# Tuning a nanobody against a Nocardioides Hpt domain-containing protein

Target, an Hpt domain-containing protein from Nocardioides: MSDLIDTPPAVFDPGALVSLTGHADDEEFALVLAGRYLRLLPERVRRVHAALHADDPDEAMDAVLSLKVSSNTVGAHEIATIGAAIERHLRRVDLPGAHRAAGDLPPAAERLAREISAYLAV

Starting nanobody, numbered sequentially along the chain: QVQLVESGGGLVQAGGSLRLSCAASGYTSRILSTGWYRQAPGKERELVAGILTRDGFTYYADSVKGRFTISRDNAKNTVYLQMNSLKPEDTAVYYCAARLSGSSRVAYWGQGTQVTVSS

Co-folded model of the target and the binder:
């Protein structure tokens, strides 16, 4: 696997999907999983922002953890890293910091959508 | 083997619409995804839109989002690209391509259909 210590987090690492499908050896499953993740991504990002705007840190934590876990599962490490930053700010009760970190989600989601779309393409 | 035949190209004024068709024949049950690509003179071929066979998930290049719609008719093994609000920069040869399951990432390409958008 790649050396994550010396590099910024990958926008999209399809190696994570390969690991998930190694037992099934099912190319179609990897494509479906990537597509499903991409379909759900806007709502997951929206949920984080809505919770922060409602000043609801318990809901914000739930939303961020859901985003972080699903993102790591498909190899979306950049978004997972942003989620981890938001999580740390929430645990410190640093709501302004959580808002600033969440501001990184929309451009990261656009980058991810392009990379997953390229992965789905021939 | 899979054969892909594109149709529906032509000349249209800016702001107009065209619908491209990609009819597949042969071992079509092995198609995992179908996509539309385009190549303008002097440029590299680029993804326009694609659709997964199993669940119908669609994806688009940024330059066409909101204007183009890809869809599939399972009974006819045909994938469509509805192109609305066309711009002169959409002028290109449009190709259909299919990714098949099995050995390696084999892609089959159609011969292309010309789309020309006049100002």

All structures and effects on binding here are computed, so they are plausible guesses rather than measurements.

## 1. Leu32 to Ile, Asp55 to Asn, Phe57 to Tyr

With these three binder replacements, predicted affinity is lower, and the starting design remains the parent sequence. There, Leu32 touches target Glu27, Glu28 and Leu31, Asp55 forms a salt bridge with target Arg39, and Phe57 covers target Gly35, Leu38, Arg39 and Leu120. The mutant has no reliable placement, though losing the charge pair may contribute.

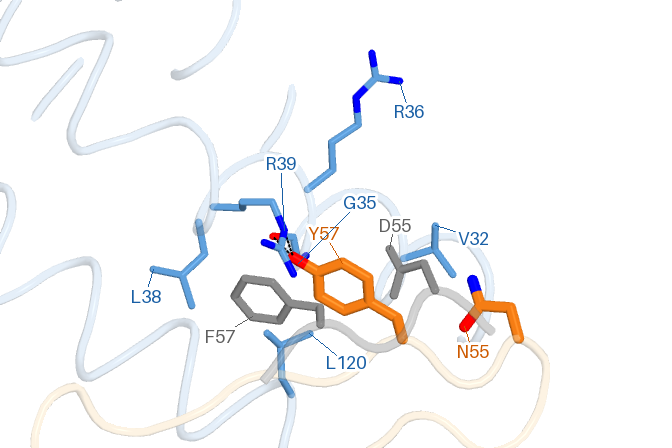
Phe57 to Tyr and Asp55 to Asn near target Leu38 and Arg39, with old side chains gray, new ones orange and target residues blue. Here and below, any dashes link polar atoms that lie close in one sampled model; the text goes by what most predictions agree on, which may be fewer bonds.

## 2. Ala107 to Leu

Changing Ala107 to Leu in the binder's CDR3 loop lowers predicted affinity. Alanine rests against the target's last residue, Val122. Leucine may be too bulky there, but its contacts are uncertain.

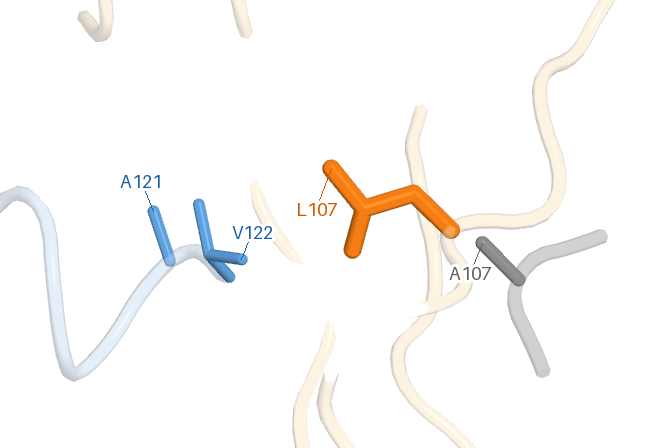
Ala107 to Leu beside target Ala121 and Val122.

## 3. Leu52 to Met

Predicted affinity is much lower with methionine at position 52 in CDR2. Leu52 nestles against target Leu31 and Leu120, whereas the mutant finds no convincing fit. Both side chains are hydrophobic, which suggests that leucine's branched shape matters.

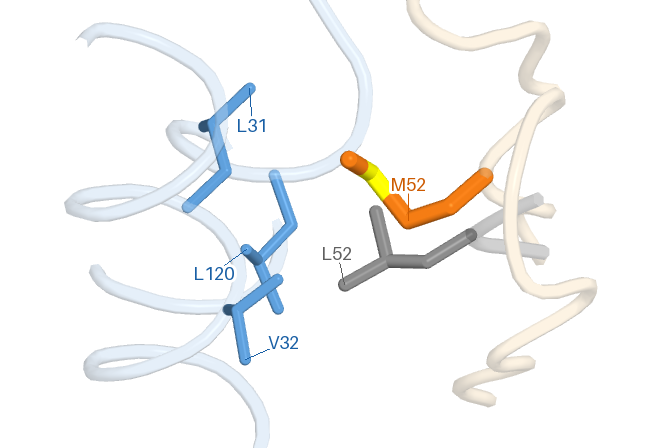
Leu52 to Met near target Leu31, Val32 and Leu120.

## 4. Phe57 to Ile, Tyr59 to Ile, Ala98 to Gln

This mutant has far lower predicted affinity. In the parent sequence, Tyr59 lies against target Ser117, Leu120 and Ala121 and hydrogen-bonds to the Leu120 backbone, while Ala98 only grazes target Val122. Removing both aromatic rings around target Leu120 plausibly costs packing, although the new arrangement is unclear.

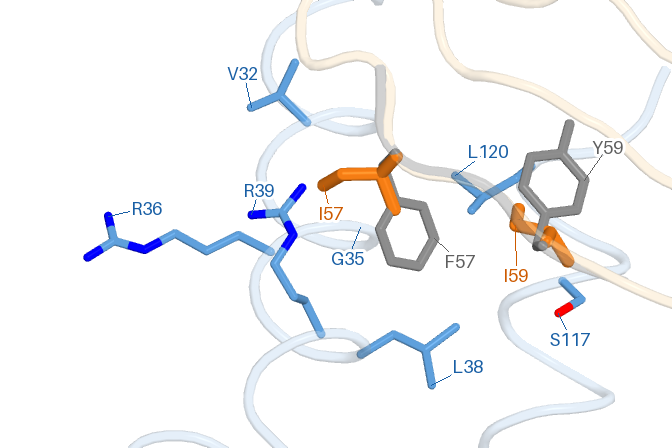
Phe57 to Ile and Tyr59 to Ile, overlaid on the earlier pose near target Leu38, Ser117 and Leu120.

## 5. Phe57 to Gln

On its own, Phe57 to Gln gives lower predicted affinity. The ring normally lies over target Gly35, where the absence of a side chain leaves room on the helix. Flexible, polar glutamine probably fills that space poorly, and no dependable pose emerges.

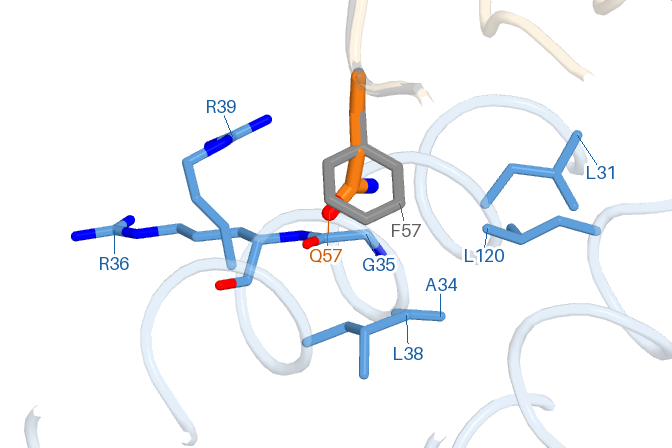
Phe57 to Gln, overlaid on the earlier pose near target Gly35, Leu38 and Arg39.

## 6. Ser29 to Phe, Leu100 to Gly, Arg105 to Pro

Together these replacements raise predicted affinity, and the mutant becomes the parent sequence. Position 29 has no lasting target contact either way, position 100 still brushes target Glu27, and position 105 loses a faint touch on target Tyr119. These contacts do not explain the gain; glycine and proline might favor a useful CDR3 shape.

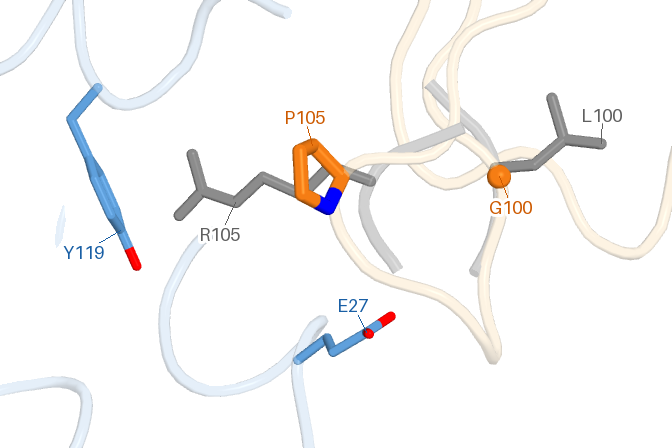
Arg105 to Pro and Leu100 to Gly, with target Glu27 and Tyr119.

## 7. Arg54 to Ala

Predicted affinity is higher with Arg54 to Ala, which is carried forward. Alanine keeps arginine's contact with target Glu28 but no longer reaches target Val32. Elsewhere, binder Ser33 gains a hydrogen bond to the target Leu120 backbone as binder Arg99 loses its own. Binder Leu52 and Tyr59 regain packing on target Leu120 and Ala121, respectively, so the benefit may be indirect.

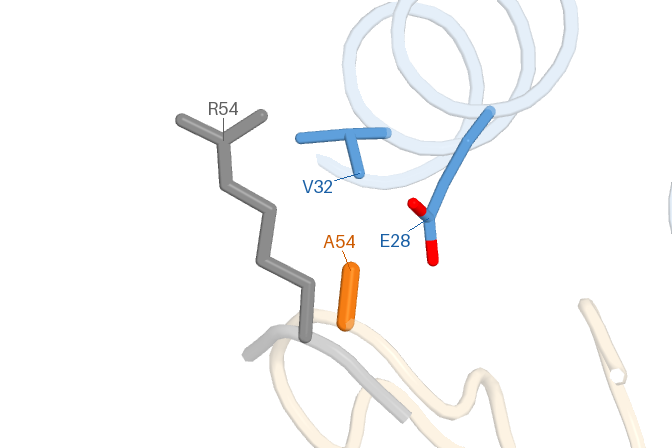
Arg54 to Ala beside target Glu28 and Val32.

## 8. Leu32 to Ile, Asp55 to Asn, Pro105 to Arg

The combination sharply lowers predicted affinity. In the parent sequence, Asp55 now leans on target Val32, and Pro105 makes no stable contact. Isoleucine branches closer to the backbone than leucine and may fit poorly by target Leu31, but the mutant cannot be placed reliably and no replacement can be singled out.

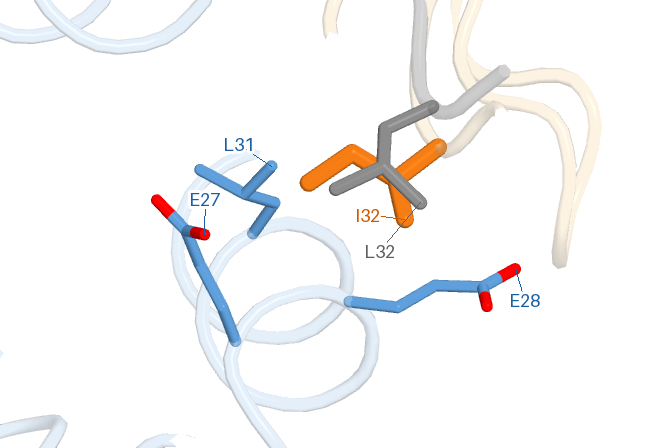
Leu32 to Ile near target Glu27, Glu28 and Leu31.

## 9. Leu32 to Val, Asp55 to Gly, Tyr59 to Ile

Much lower predicted affinity follows from these replacements. Each shrinks a side chain that touches the target, at Leu31, Val32 and Leu120 respectively. Lost packing is a reasonable explanation, though the new contacts are unresolved.

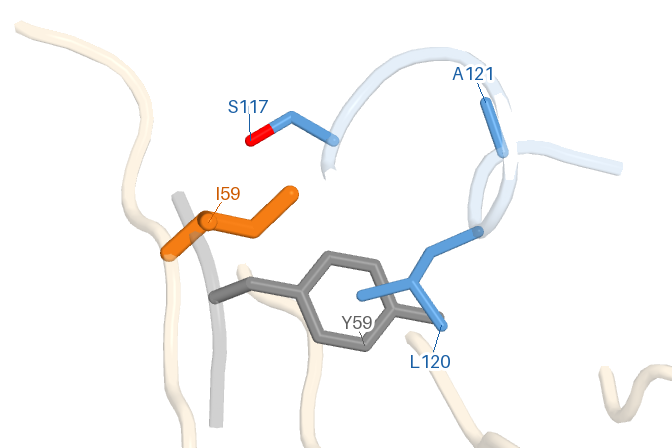
Tyr59 to Ile near target Ser117, Leu120 and Ala121.

## 10. Ser33 to Gly, Thr53 to Ser, Val106 to Thr

This mutant shows higher predicted affinity and takes over as the parent sequence. Gly33 gives up serine's hydrogen bond to the target Leu120 backbone, and binder Arg99 recovers that bond. Position 53 still skims target Glu28, and position 106 remains without a steady partner. Making way for Arg99 may help, but the three effects are not separated.

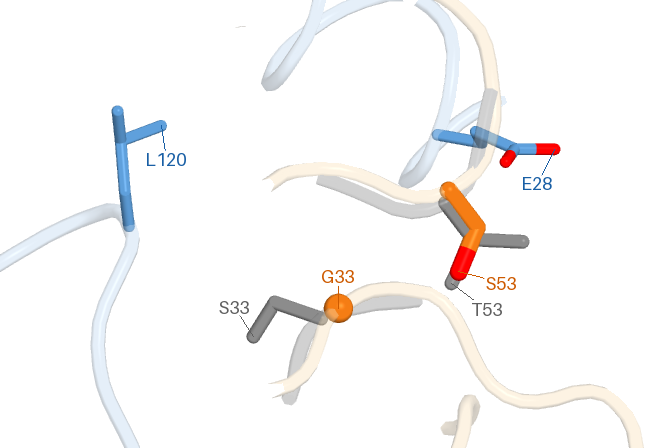
Ser33 to Gly and Thr53 to Ser, with target Glu28 and Leu120.

## 11. Asp55 to Tyr, Ser101 to Pro, Gly102 to Tyr

Predicted affinity drops steeply with this set. In the parent sequence, the Gly102 backbone hydrogen-bonds to target Glu27, which Ser101 lightly touches. Proline and tyrosine could distort this loop, or Tyr55 could crowd target Val32; there is no trustworthy pose to decide.

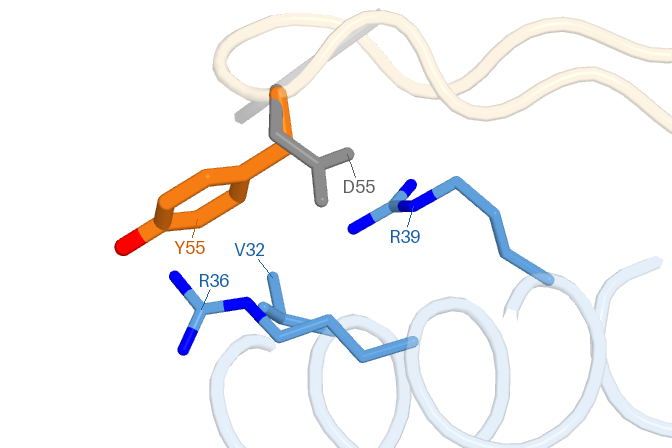
Asp55 to Tyr, overlaid on the earlier pose near target Val32, Arg36 and Arg39.

## 12. Asp55 to Phe, Phe57 to Asp, Ser101 to Arg

Here predicted affinity is far lower. The binder shifts: Asp57 forms a salt bridge with target Arg36, Phe55 touches target Val32 and makes a backbone hydrogen bond to target Glu28, and Arg101 makes only glancing contacts. Binder Leu52 trades target Leu120 for Val32, binder Leu32 leaves target Leu31, and binder Arg30 loses its salt bridge to target Glu28. The new interactions apparently cannot repay those losses.

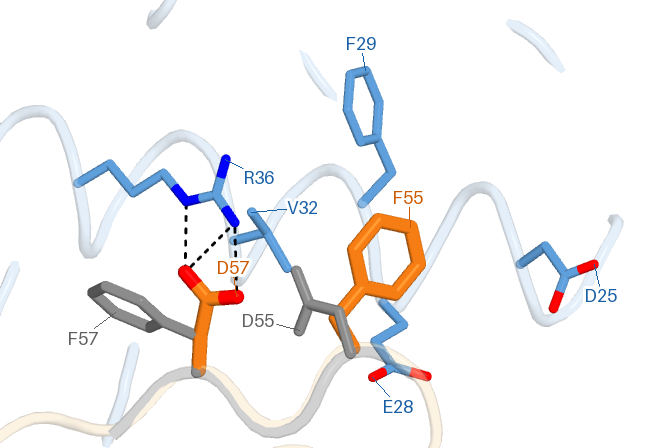
Phe57 to Asp and Asp55 to Phe near target Glu28, Val32 and Arg36, with the old binder overlaid on the new pose.

## 13. Leu52 to Glu

Glutamate at position 52 leaves predicted affinity much lower. No clear binding mode emerges, probably because the original one would bury a charge against target Leu31 and Leu120. Like methionine, glutamate also lacks leucine's shape.

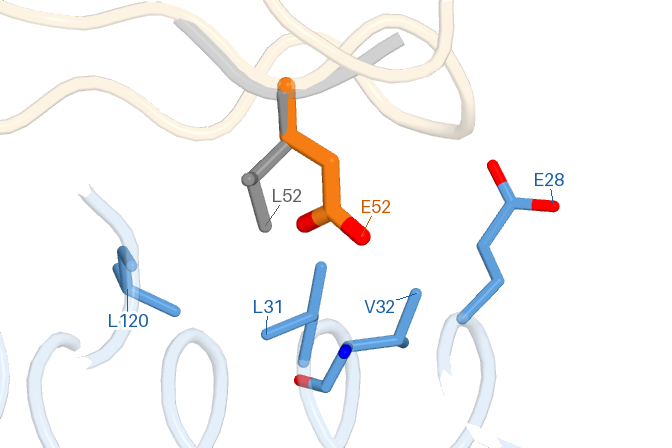
Leu52 to Glu, overlaid on the earlier pose near target Leu31 and Leu120.

## 14. Leu32 to Ile, Gly33 to Ser, Ala54 to Ser

These replacements greatly lower predicted affinity. Ile32 retains target Glu28 and Leu31 but loses Glu27, while Ser54 gives up packing on target Glu28 and merely grazes Val32. Ser33 brushes target Leu120, which loses its packing with binder Leu52 and its hydrogen bond with binder Arg99. Even conservative changes seem able to loosen this central patch.

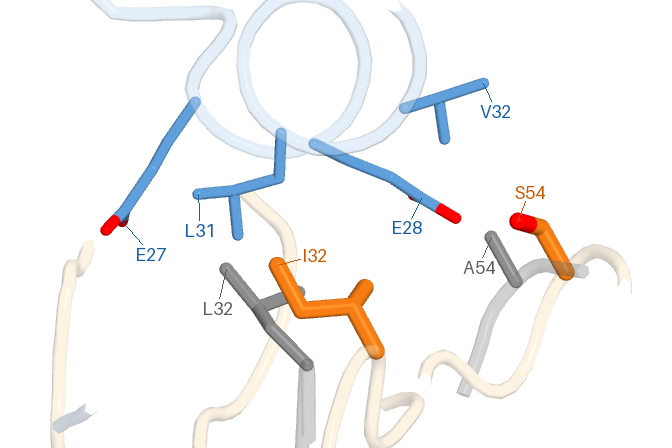
Leu32 to Ile and Ala54 to Ser near target Glu27, Glu28, Leu31 and Val32.

## 15. Ser53 to Gly, Asp55 to Lys, Phe57 to Trp

The mutant's predicted affinity falls far below that of the parent sequence. The binder moves to another surface, where Lys55 pairs with target Asp62, Trp57 meets target Met61 and Leu65, and Gly53 skims target Pro57 and Asp58. The move suggests that the original site accommodates this combination poorly.

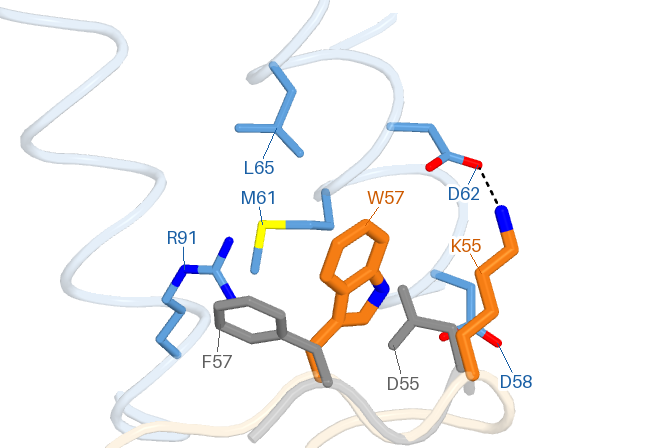
Phe57 to Trp and Asp55 to Lys near target Met61, Asp62 and Leu65, with the old binder overlaid on the new pose.

## 16. Ala54 to Arg

Restoring Arg54 leaves predicted affinity about the same, and the parent sequence keeps alanine. Arginine again reaches target Val32 as well as Glu28, without evident benefit. Alanine's earlier advantage may therefore depend on the surrounding sequence.

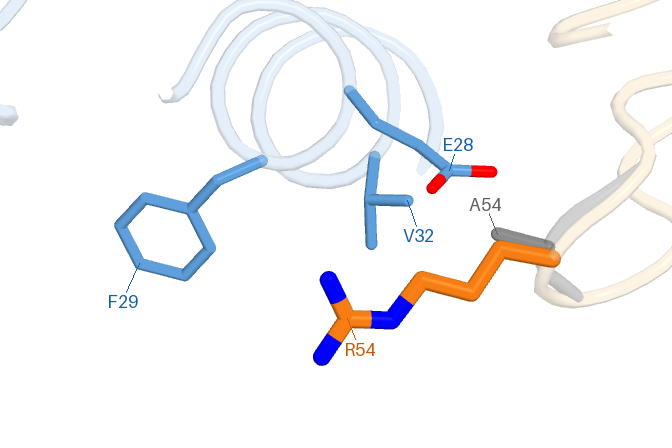
Ala54 to Arg beside target Glu28, Phe29 and Val32.

## 17. Leu32 to Gln, Asp55 to Leu, Phe57 to Ile

Predicted affinity is much lower for this mutant. It puts a polar group where leucine meets target Leu31, removes the charge beside target Val32, and takes away the ring over target Gly35. Any of these could hurt, and the resulting pose is uncertain.

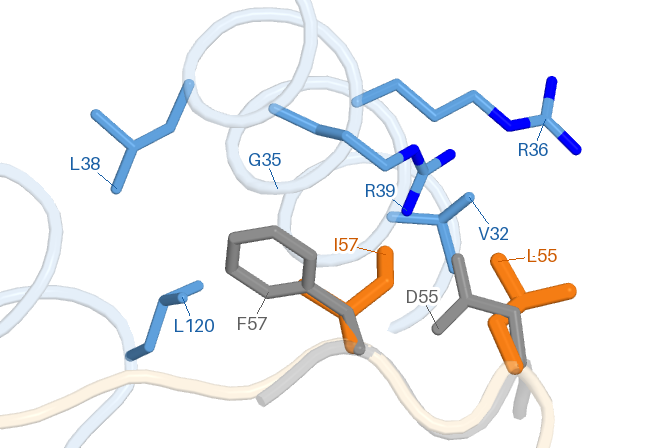
Phe57 to Ile and Asp55 to Leu, overlaid on the earlier pose near target Val32, Gly35 and Arg39.

## What this target wants from a binder

Mutant 10 is the best overall, with far higher predicted affinity than the start and a moderately confident modelled interface. It carries Phe29, Gly33, Ser53, Ala54, Gly100, Pro105 and Thr106.

Final nanobody: QVQLVESGGGLVQAGGSLRLSCAASGYTFRILGTGWYRQAPGKERELVAGILSADGFTYYADSVKGRFTISRDNAKNTVYLQMNSLKPEDTAVYYCAARGSGSSPTAYWGQGTQVTVSS

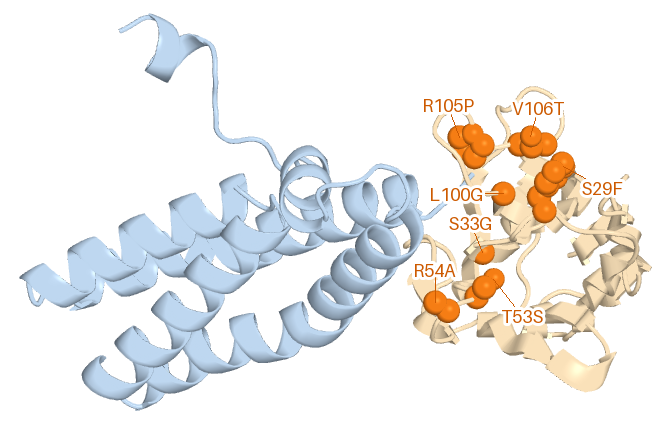
The final complex, with the target pale blue, the binder pale orange and side chains that differ from the start as orange spheres.

The predictions favor preserving a hydrophobic core around target Leu31, Gly35 and Leu120. Single replacements support a branched leucine at binder position 52, an aromatic phenylalanine at 57 and, beside target Val122, a small residue at 107. Keeping binder Leu32, Asp55 and Tyr59 also looks prudent, though that evidence comes only from combinations.

Around this core, the favored model holds the target's C-terminal end with binder Tyr37, Leu47 and Trp109, and with hydrogen bonds from Arg99 to the target backbone. Binder Arg30, Arg99 and Asp62 pair with target Glu28, Glu27 and Arg114, respectively.

The predicted gains come from positions with light or no target contact, often with smaller side chains. The predictions argue against reshaping or charging the core, removing its rings, or trading its packing for a new salt bridge.